Biochemist: The target is an immunity 63 family protein from an unclassified Bartonella, and the binder is a 64-residue minibinder.

Target sequence: MVEVKDKIAKIRDAVNVILIAHNLPKLYYDTVPEAPQGDGTPYLAYAGDVFTILYEERGKECGRIENLSFDEVIRFYIFESVIQFGRDYEQNNRQDGSCHSRWNWMKPTIEVMAQVSEDYGKYAYDHYIRFLRHSRLTKDEVANSWFDIPQVLLRH

Starting design: MKLTYENVKKLSYDDLKDLYIDVRKNEHLYAGINYDVSDEVFSLYKAEKHGDKELTEKLKKKVR

Folding the sequences together gives this model.
Amino acid sequence: MVEVKDKIAKIRDAVNVILIAHNLPKLYYDTVPEAPQGDGTPYLAYAGDVFTILYEERGKECGRIENLSFDEVIRFYIFESVIQFGRDYEQNNRQDGSCHSRWNWMKPTIEVMAQVSEDYGKYAYDHYIRFLRHSRLTKDEVANSWFDIPQVLLRH
Amino acid sequence: MKLTYENVKKLSYDDLKDLYIDVRKNEHLYAGINYDVSDEVFSLYKAEKHGDKELTEKLKKKVR
Repeated sequence: MVEVKDKIAKIRDAVNVILIAHNLPKLYYDTVPEAPQGDGTPYLAYAGDVFTILYEERGKECGRIENLSFDEVIRFYIFESVIQFGRDYEQNNRQDGSCHSRWNWMKPTIEVMAQVSEDYGKYAYDHYIRFLRHSRLTKDEVANSWFDIPQVLLRH
Repeated sequence: MKLTYENVKKLSYDDLKDLYIDVRKNEHLYAGINYDVSDEVFSLYKAEKHGDKELTEKLKKKVR
């Protein structure tokens, strides 16, 4: 129990060091939860020298990411913070007549992750490409993409 | 209830939490105008969850 708290505390410290070094806002309310929040907020468990990220909604587990290294957990929580930065950036930089495109938050999110490292940038890119496989791209999104859209996403 | 900025601001905490869970699960379906309202749900719910009264009042006063 004490060892688990120490490992999670080290995760929080490492996440905060990186966020500060890159002038990023803290994770929204600056926590790495150790217990379910009941609202799908990912919380962290540690056992057997690996980490597990867990999702729970109203007392029911709805997802998990198992067998994560220390560095993979740091990347996950940095990404959580940078996602929030990207949403805040879009919301604060809207103009009249903007298309409210998902690019307006995805682009700054990927760019900030890439400033941290090439690995973090790729992690964010791969996440959003997978995300886009589950939803139809609008004509504006296709026309205004700032990156090469994989051909599989252009097919109906 | 229609998902609008005005309706989101009127929700009880419990109703806002339920909406947040639903919006989060369906985030991949939101594009364009629906994204704006989902972002308001995220911001307002997190401010209320953590007892940030100043941010909560700021978000409720914001006109869209």

How do they fit together?

Structural biologist: The structures, and each mutation's effect on binding, are computed rather than measured. On binder helix 2, Asp18, Lys25 and Glu27 form salt bridges with the target's Arg58, Glu57 and Arg87, respectively. Helix 3 runs from the target's Trp105 and Arg94, past Arg87, to the loop carrying target Asp39. The binder has its own Asp39, which also pairs with target Arg87.

Biochemist: What does K62L do in the first round?

Structural biologist: It is predicted to weaken binding greatly. Lys62, in the binder's tail, only grazes target Gln91, yet the leucine variant cannot be placed reliably. That faint contact does not explain the loss.

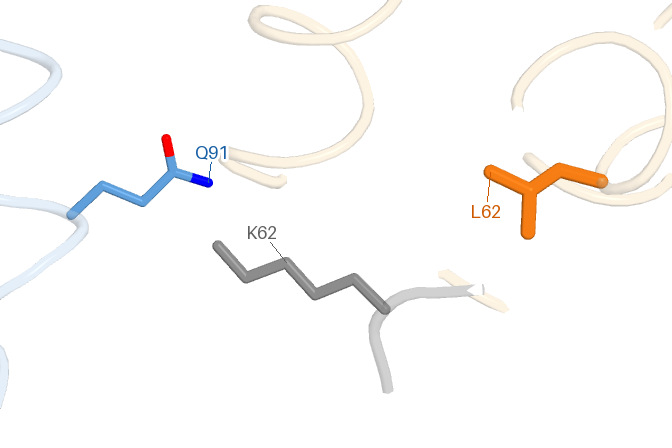
K62L overlaid on the earlier pose near target Gln91, with the old side chain gray, the new one orange and the target blue. Each close-up shows one of several predicted models, with close polar atoms joined by dashes; a bond that most other predictions lack is treated as absent in the text.

Biochemist: And H28F?

Structural biologist: Predicted affinity is about the same. Either ring, on binder helix 2, rests against target Phe131, which suggests that histidine's polar atoms are dispensable here. The starting design remains the current lead.

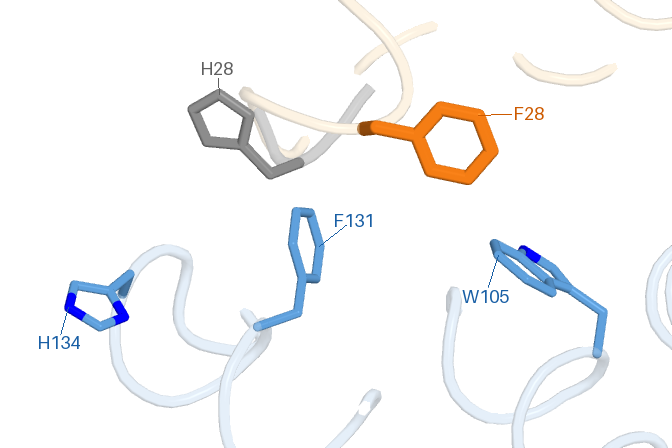
H28F with target Trp105, Phe131 and His134.

Biochemist: How does R24F fare?

Structural biologist: It underperforms badly in silico. Arg24 on binder helix 2 lies against target Gly40 and hydrogen-bonds to its backbone. Phenylalanine cannot donate that bond, which may be why no dependable pose emerges.

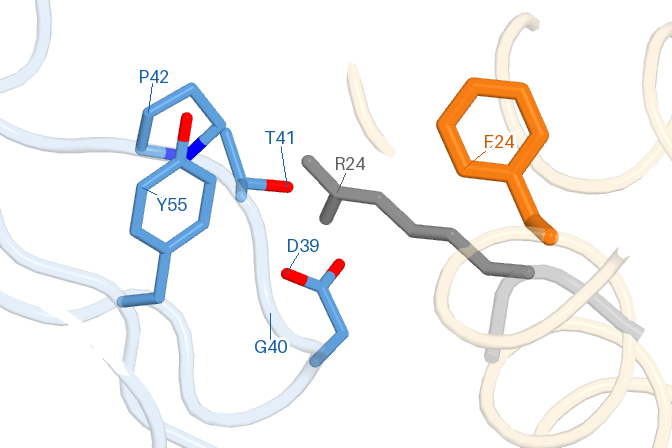
R24F overlaid on the earlier pose, with target Asp39, Gly40 and Tyr55.

Biochemist: What about E27F with H28Y?

Structural biologist: The pair leaves predicted binding essentially unchanged and is not kept. Binder Phe27 trades the salt bridge to target Arg87 for packing against it, while binder Tyr28 reaches target Trp105 as well as Phe131. Binder Lys49 loses its hydrogen bond to target Thr41. Added packing may offset the polar losses.

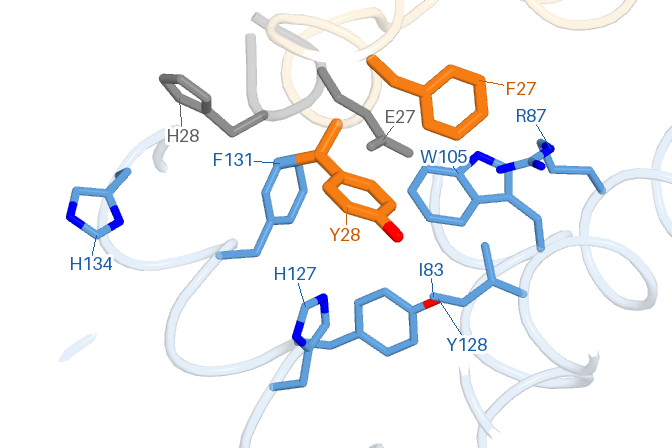
E27F and H28Y with target Arg87, Trp105 and Phe131.

Biochemist: What happens with Y35P?

Structural biologist: Predicted affinity is lower. Tyr35 on binder helix 3 leans on target Glu90 and Trp105, and with proline the placement becomes uncertain. Losing the ring or altering the backbone could each be responsible.

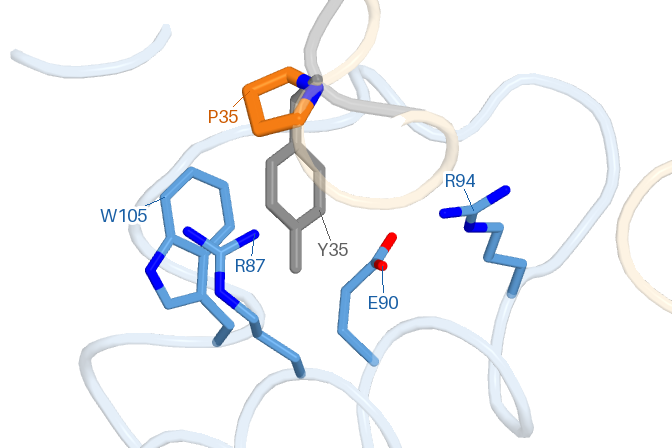
Y35P overlaid on the earlier pose, with target Glu90 and Trp105.

Biochemist: And E27V with Y35W?

Structural biologist: Together they are predicted to weaken binding sharply, leaving no trustworthy pose. Valine cannot keep binder Glu27's salt bridge to target Arg87, and tryptophan may fit poorly where tyrosine meets target Trp105. The effects cannot be separated.

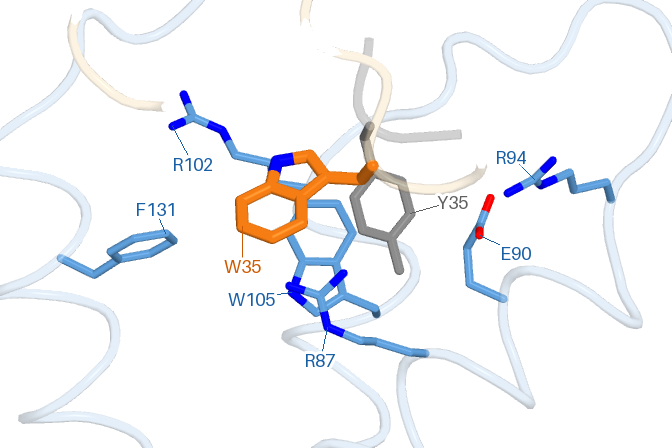
Y35W overlaid on the earlier pose, with target Arg87, Glu90 and Trp105.

Biochemist: How about Y20A, G32S and Y35R?

Structural biologist: That variant heavily underperforms in silico, and its position is unresolved. The binder gives up Tyr20's ring against target Asp39 and Tyr35's against target Glu90 and Trp105, plausibly a costly loss of packing. Gly32, in a binder loop, has no steady contact to lose.

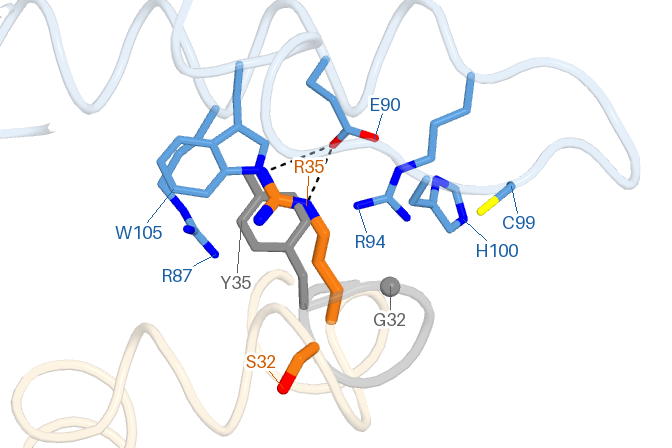
Y35R and G32S with target Glu90, Arg94, His100 and Trp105.

Biochemist: What do K17S, F42R and A47V give?

Structural biologist: Much lower predicted affinity, with no settled placement. In the current lead, binder Lys17 touches target Asp39, binder Phe42 lies against target Arg87, and binder Ala47 has no consistent partner. An arginine facing Arg87 could be repelled, though this round does not isolate that.

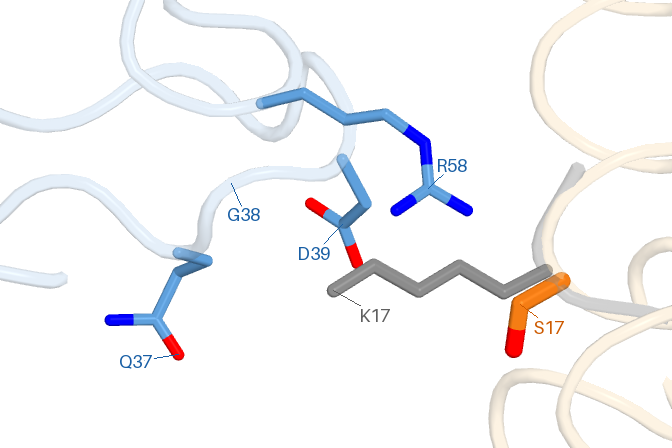
K17S overlaid on the earlier pose, with target Asp39 and Arg58.

Biochemist: And D14E, I21M and Y35E?

Structural biologist: Binding is predicted to weaken severely, and the pose is doubtful. On binder helix 2, Asp14 only brushes target Arg58, while Ile21 nestles against target Asp39 and Glu57. Methionine may disturb that fit, and binder Glu35 would put an acid near target Glu90.

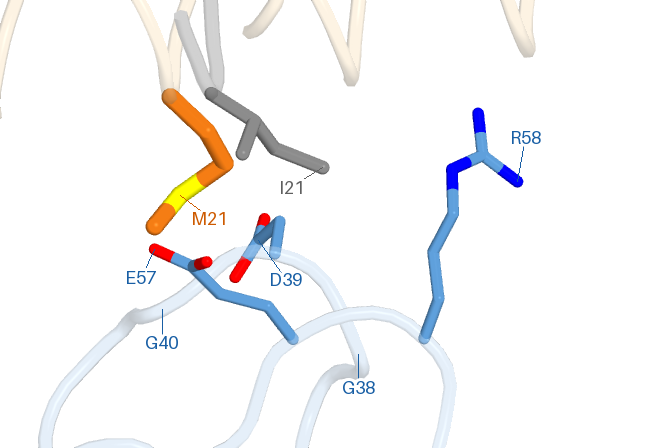
I21M overlaid on the earlier pose, with target Asp39, Glu57 and Arg58.

Biochemist: What of A31W, Y35F and Y45R?

Structural biologist: They underperform by a wide margin in silico, with no reliable complex. Binder Ala31, a loop residue skimming target Arg102, becomes bulky, and binder Tyr35 loses its hydroxyl. Also gone is binder Tyr45, which rests against target Asp39 and hydrogen-bonds to it. Any of these could matter.

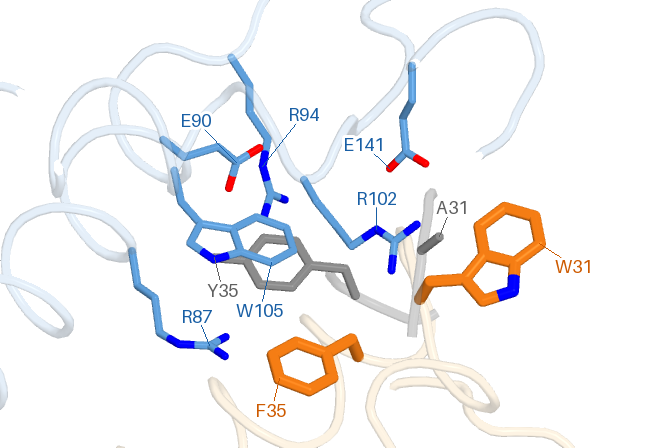
Y35F and A31W overlaid on the earlier pose, with target Glu90, Arg102 and Trp105.

Biochemist: How do D39N, H50N and L55K fare?

Structural biologist: They are predicted to strengthen binding, and this becomes the current lead. On binder helix 3, Asn39 exchanges a salt bridge with target Arg87 for hydrogen bonds to target Arg87 and Glu90. It also fits against target Arg87, Gln91 and Trp105, with a backbone hydrogen bond to Gln91. A neutral amide both donates and accepts, which may suit this patch of mixed charges.

Binder Asn50 keeps histidine's contact with target Tyr29. On helix 4, binder Leu55 hardly reaches the target, whereas Lys55 forms a salt bridge with target Asp88. Binder Tyr35 also gains a hydrogen bond to target Arg102. No single mutation can take the credit.

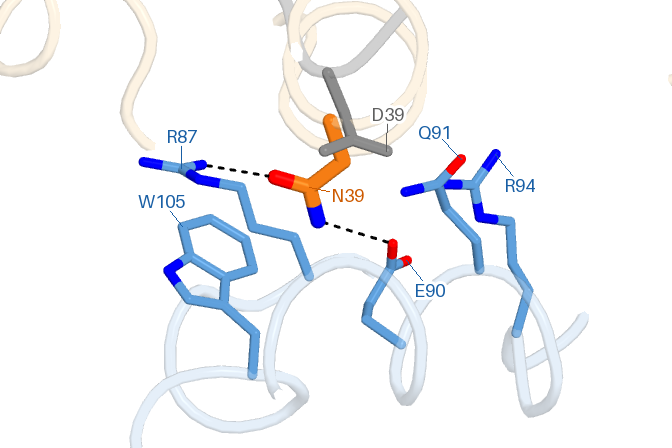
D39N with target Arg87, Glu90, Gln91 and Trp105.

Biochemist: What does N39P do?

Structural biologist: Predicted affinity falls far below the current lead's, and no clear pose remains. Proline lacks the amide that bonds to target Arg87 and Glu90, and probably distorts binder helix 3 too.

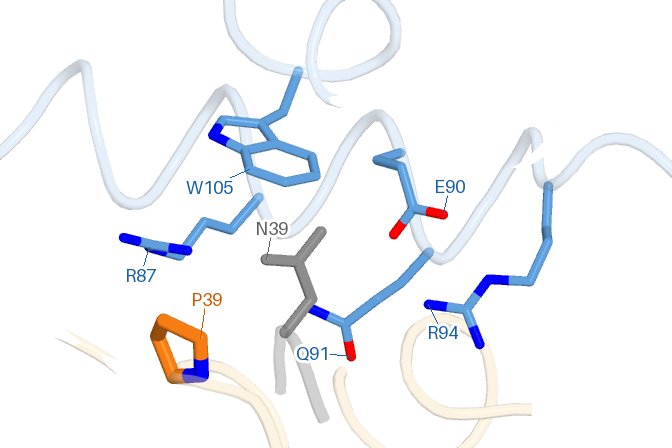
N39P overlaid on the earlier pose, with target Arg87, Glu90 and Gln91.

Biochemist: And N39S, K49R and R64Y?

Structural biologist: The combination underperforms in silico. Binder Ser39 seems too short to keep asparagine's bonds. In the binder's tail, Tyr64 only grazes target Gln91 and Arg94, losing arginine's hydrogen bond to the Gln91 backbone. Binder Arg49 preserves lysine's links to target Asp39 and Thr41, so it looks the least likely cause.

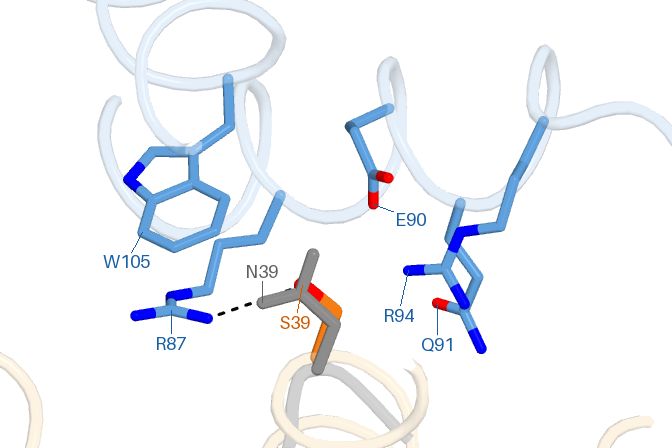
N39S with target Arg87, Glu90, Gln91 and Arg94.

Biochemist: What about N34E with K62L?

Structural biologist: Predicted affinity is higher, so both mutations carry forward. Binder position 34, on helix 3, has no steady contact before or after, while binder Leu62 settles against target Gln91, which lysine only skims. Backbone hydrogen bonds appear from binder His28 and Leu29 to target Arg136, and from binder Tyr30 to target Arg102, although binder Tyr35 and Asp36 lose some contacts. K62L alone is strongly unfavorable in the starting design, so its effect apparently depends on Glu34, the intervening mutations or both.

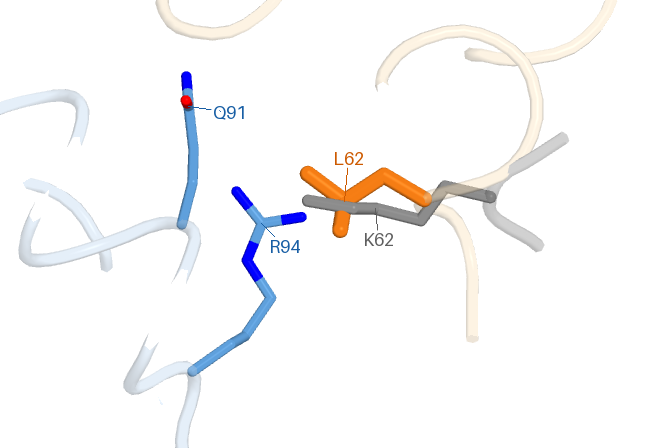
K62L with target Gln91 and Arg94, the old binder overlaid on the new pose.

Biochemist: What happens with E40Y?

Structural biologist: It outperforms the current lead in silico and replaces it. Glu40 on binder helix 3 forms a salt bridge with target Arg94, whereas Tyr40 lies against target Gln91. Binder Asp36 takes up pairing with Arg94, and binder Ser43 loses its hydrogen bond to Gln91. The ring may add packing while a neighbor satisfies the charge.

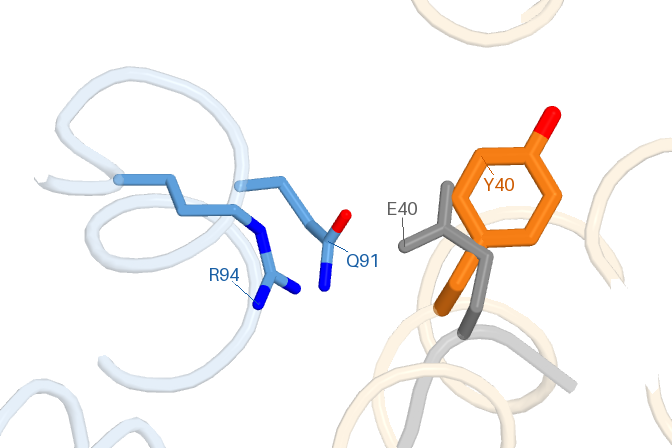
E40Y with target Gln91 and Arg94.

Biochemist: How about H28F with I33E?

Structural biologist: Predicted binding holds roughly level, and neither is kept. Binder Phe28 retains the contact with target Phe131 and the backbone bond to target Arg136, and also touches target His134. Binder position 33 has no steady partner either way, and binder Lys17 loses its contact with target Asp39.

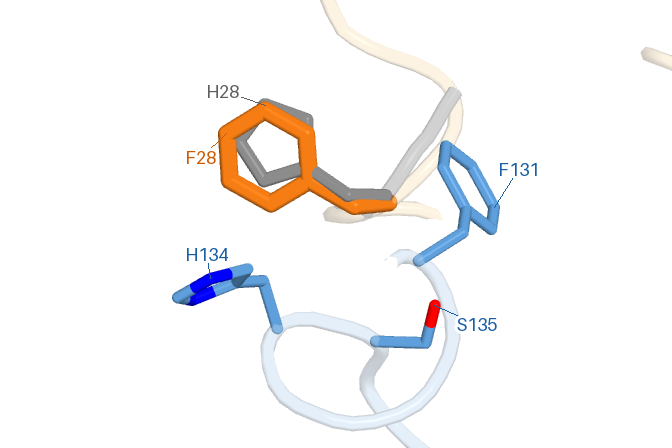
H28F with target Phe131, His134 and Ser135.

Biochemist: And E27F with H28F?

Structural biologist: This pair is predicted to weaken binding greatly. Binder Phe27 meets target Trp105 and Phe131 but gives up the salt bridge to target Arg87. Binder Phe28 stays against Phe131 without the backbone bond to target Arg136. The binder's Asn39, Tyr40 and Ser43 also lose contacts with target Glu90, Gln91 and Asp88, respectively. H28F is tolerated in other rounds, as is E27F beside H28Y in the starting design, so this combination may unsettle the newer helix 3 contacts.

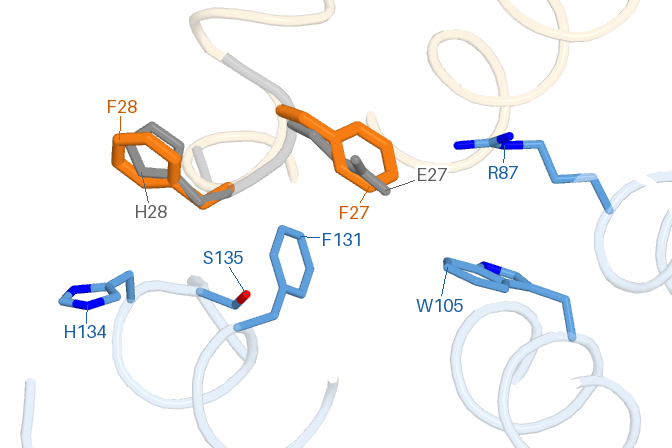
E27F and H28F with target Arg87, Trp105 and Phe131.

Biochemist: What do Y5D and S43A give?

Structural biologist: Lower predicted affinity. Tyr5 on binder helix 1 hydrogen-bonds to target Arg94, while Asp5 finds no steady partner despite its complementary charge, perhaps for lack of reach. Binder Ala43 touches target Gln91 but cannot keep serine's hydrogen bond to target Asp88. Binder Asp36's salt bridge and Tyr40's packing disappear too. Either mutation could be responsible.

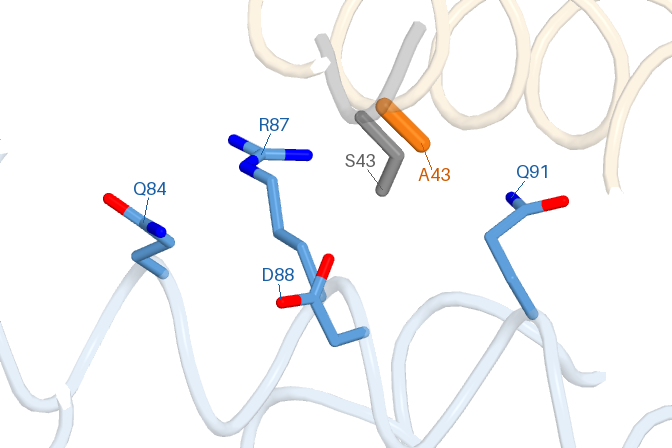
S43A with target Gln84, Arg87, Asp88 and Gln91.

Biochemist: Which design comes out best overall?

Structural biologist: The one carrying N34E, D39N, E40Y, H50N, L55K and K62L. It far outperforms the starting design in silico, and its interface is confidently predicted.

Final design: MKLTYENVKKLSYDDLKDLYIDVRKNEHLYAGIEYDVSNYVFSLYKAEKNGDKEKTEKLKKLVR

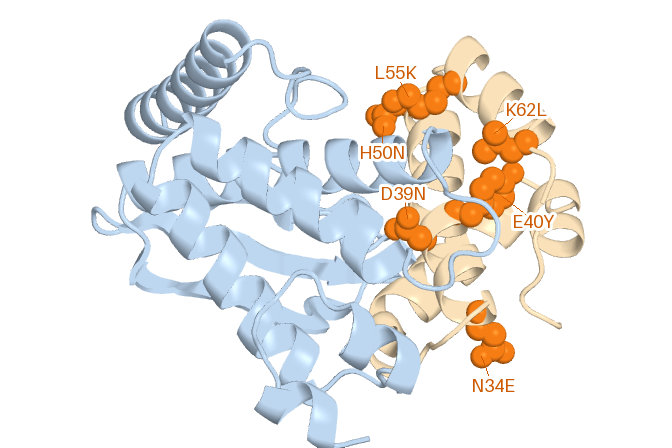
The whole final complex, with the target pale blue, the binder pale orange and side chains that differ from the start as orange spheres.

Biochemist: So what does this target want from a binder?

Structural biologist: The predictions favor polar partners and packing along the target's stretch from Arg87 to Arg94. That means an amide at binder position 39 for target Arg87 and Glu90, binder Ser43 and Lys55 for target Asp88, an aromatic ring at binder position 40 for target Gln91, and binder Tyr5 and Asp36 for target Arg94. Among the gains, only E40Y is isolated.

Around the target's Asp39 loop, they favor keeping the binder's Arg24, Tyr45 and Lys49, all hydrogen-bond donors. On binder helix 2, acids at 18 and 22 face target Arg58, and bases at 24 and 25 face target Glu57. Binder position 28 accepts several rings against target Phe131.

They disfavor proline at binder positions 35 and 39, phenylalanine at 24, and paired phenylalanines at 27 and 28 in the improved design. Binder Tyr35, beside target Trp105, is safest left alone, since every variant replacing it underperforms in silico, although most carry other mutations too.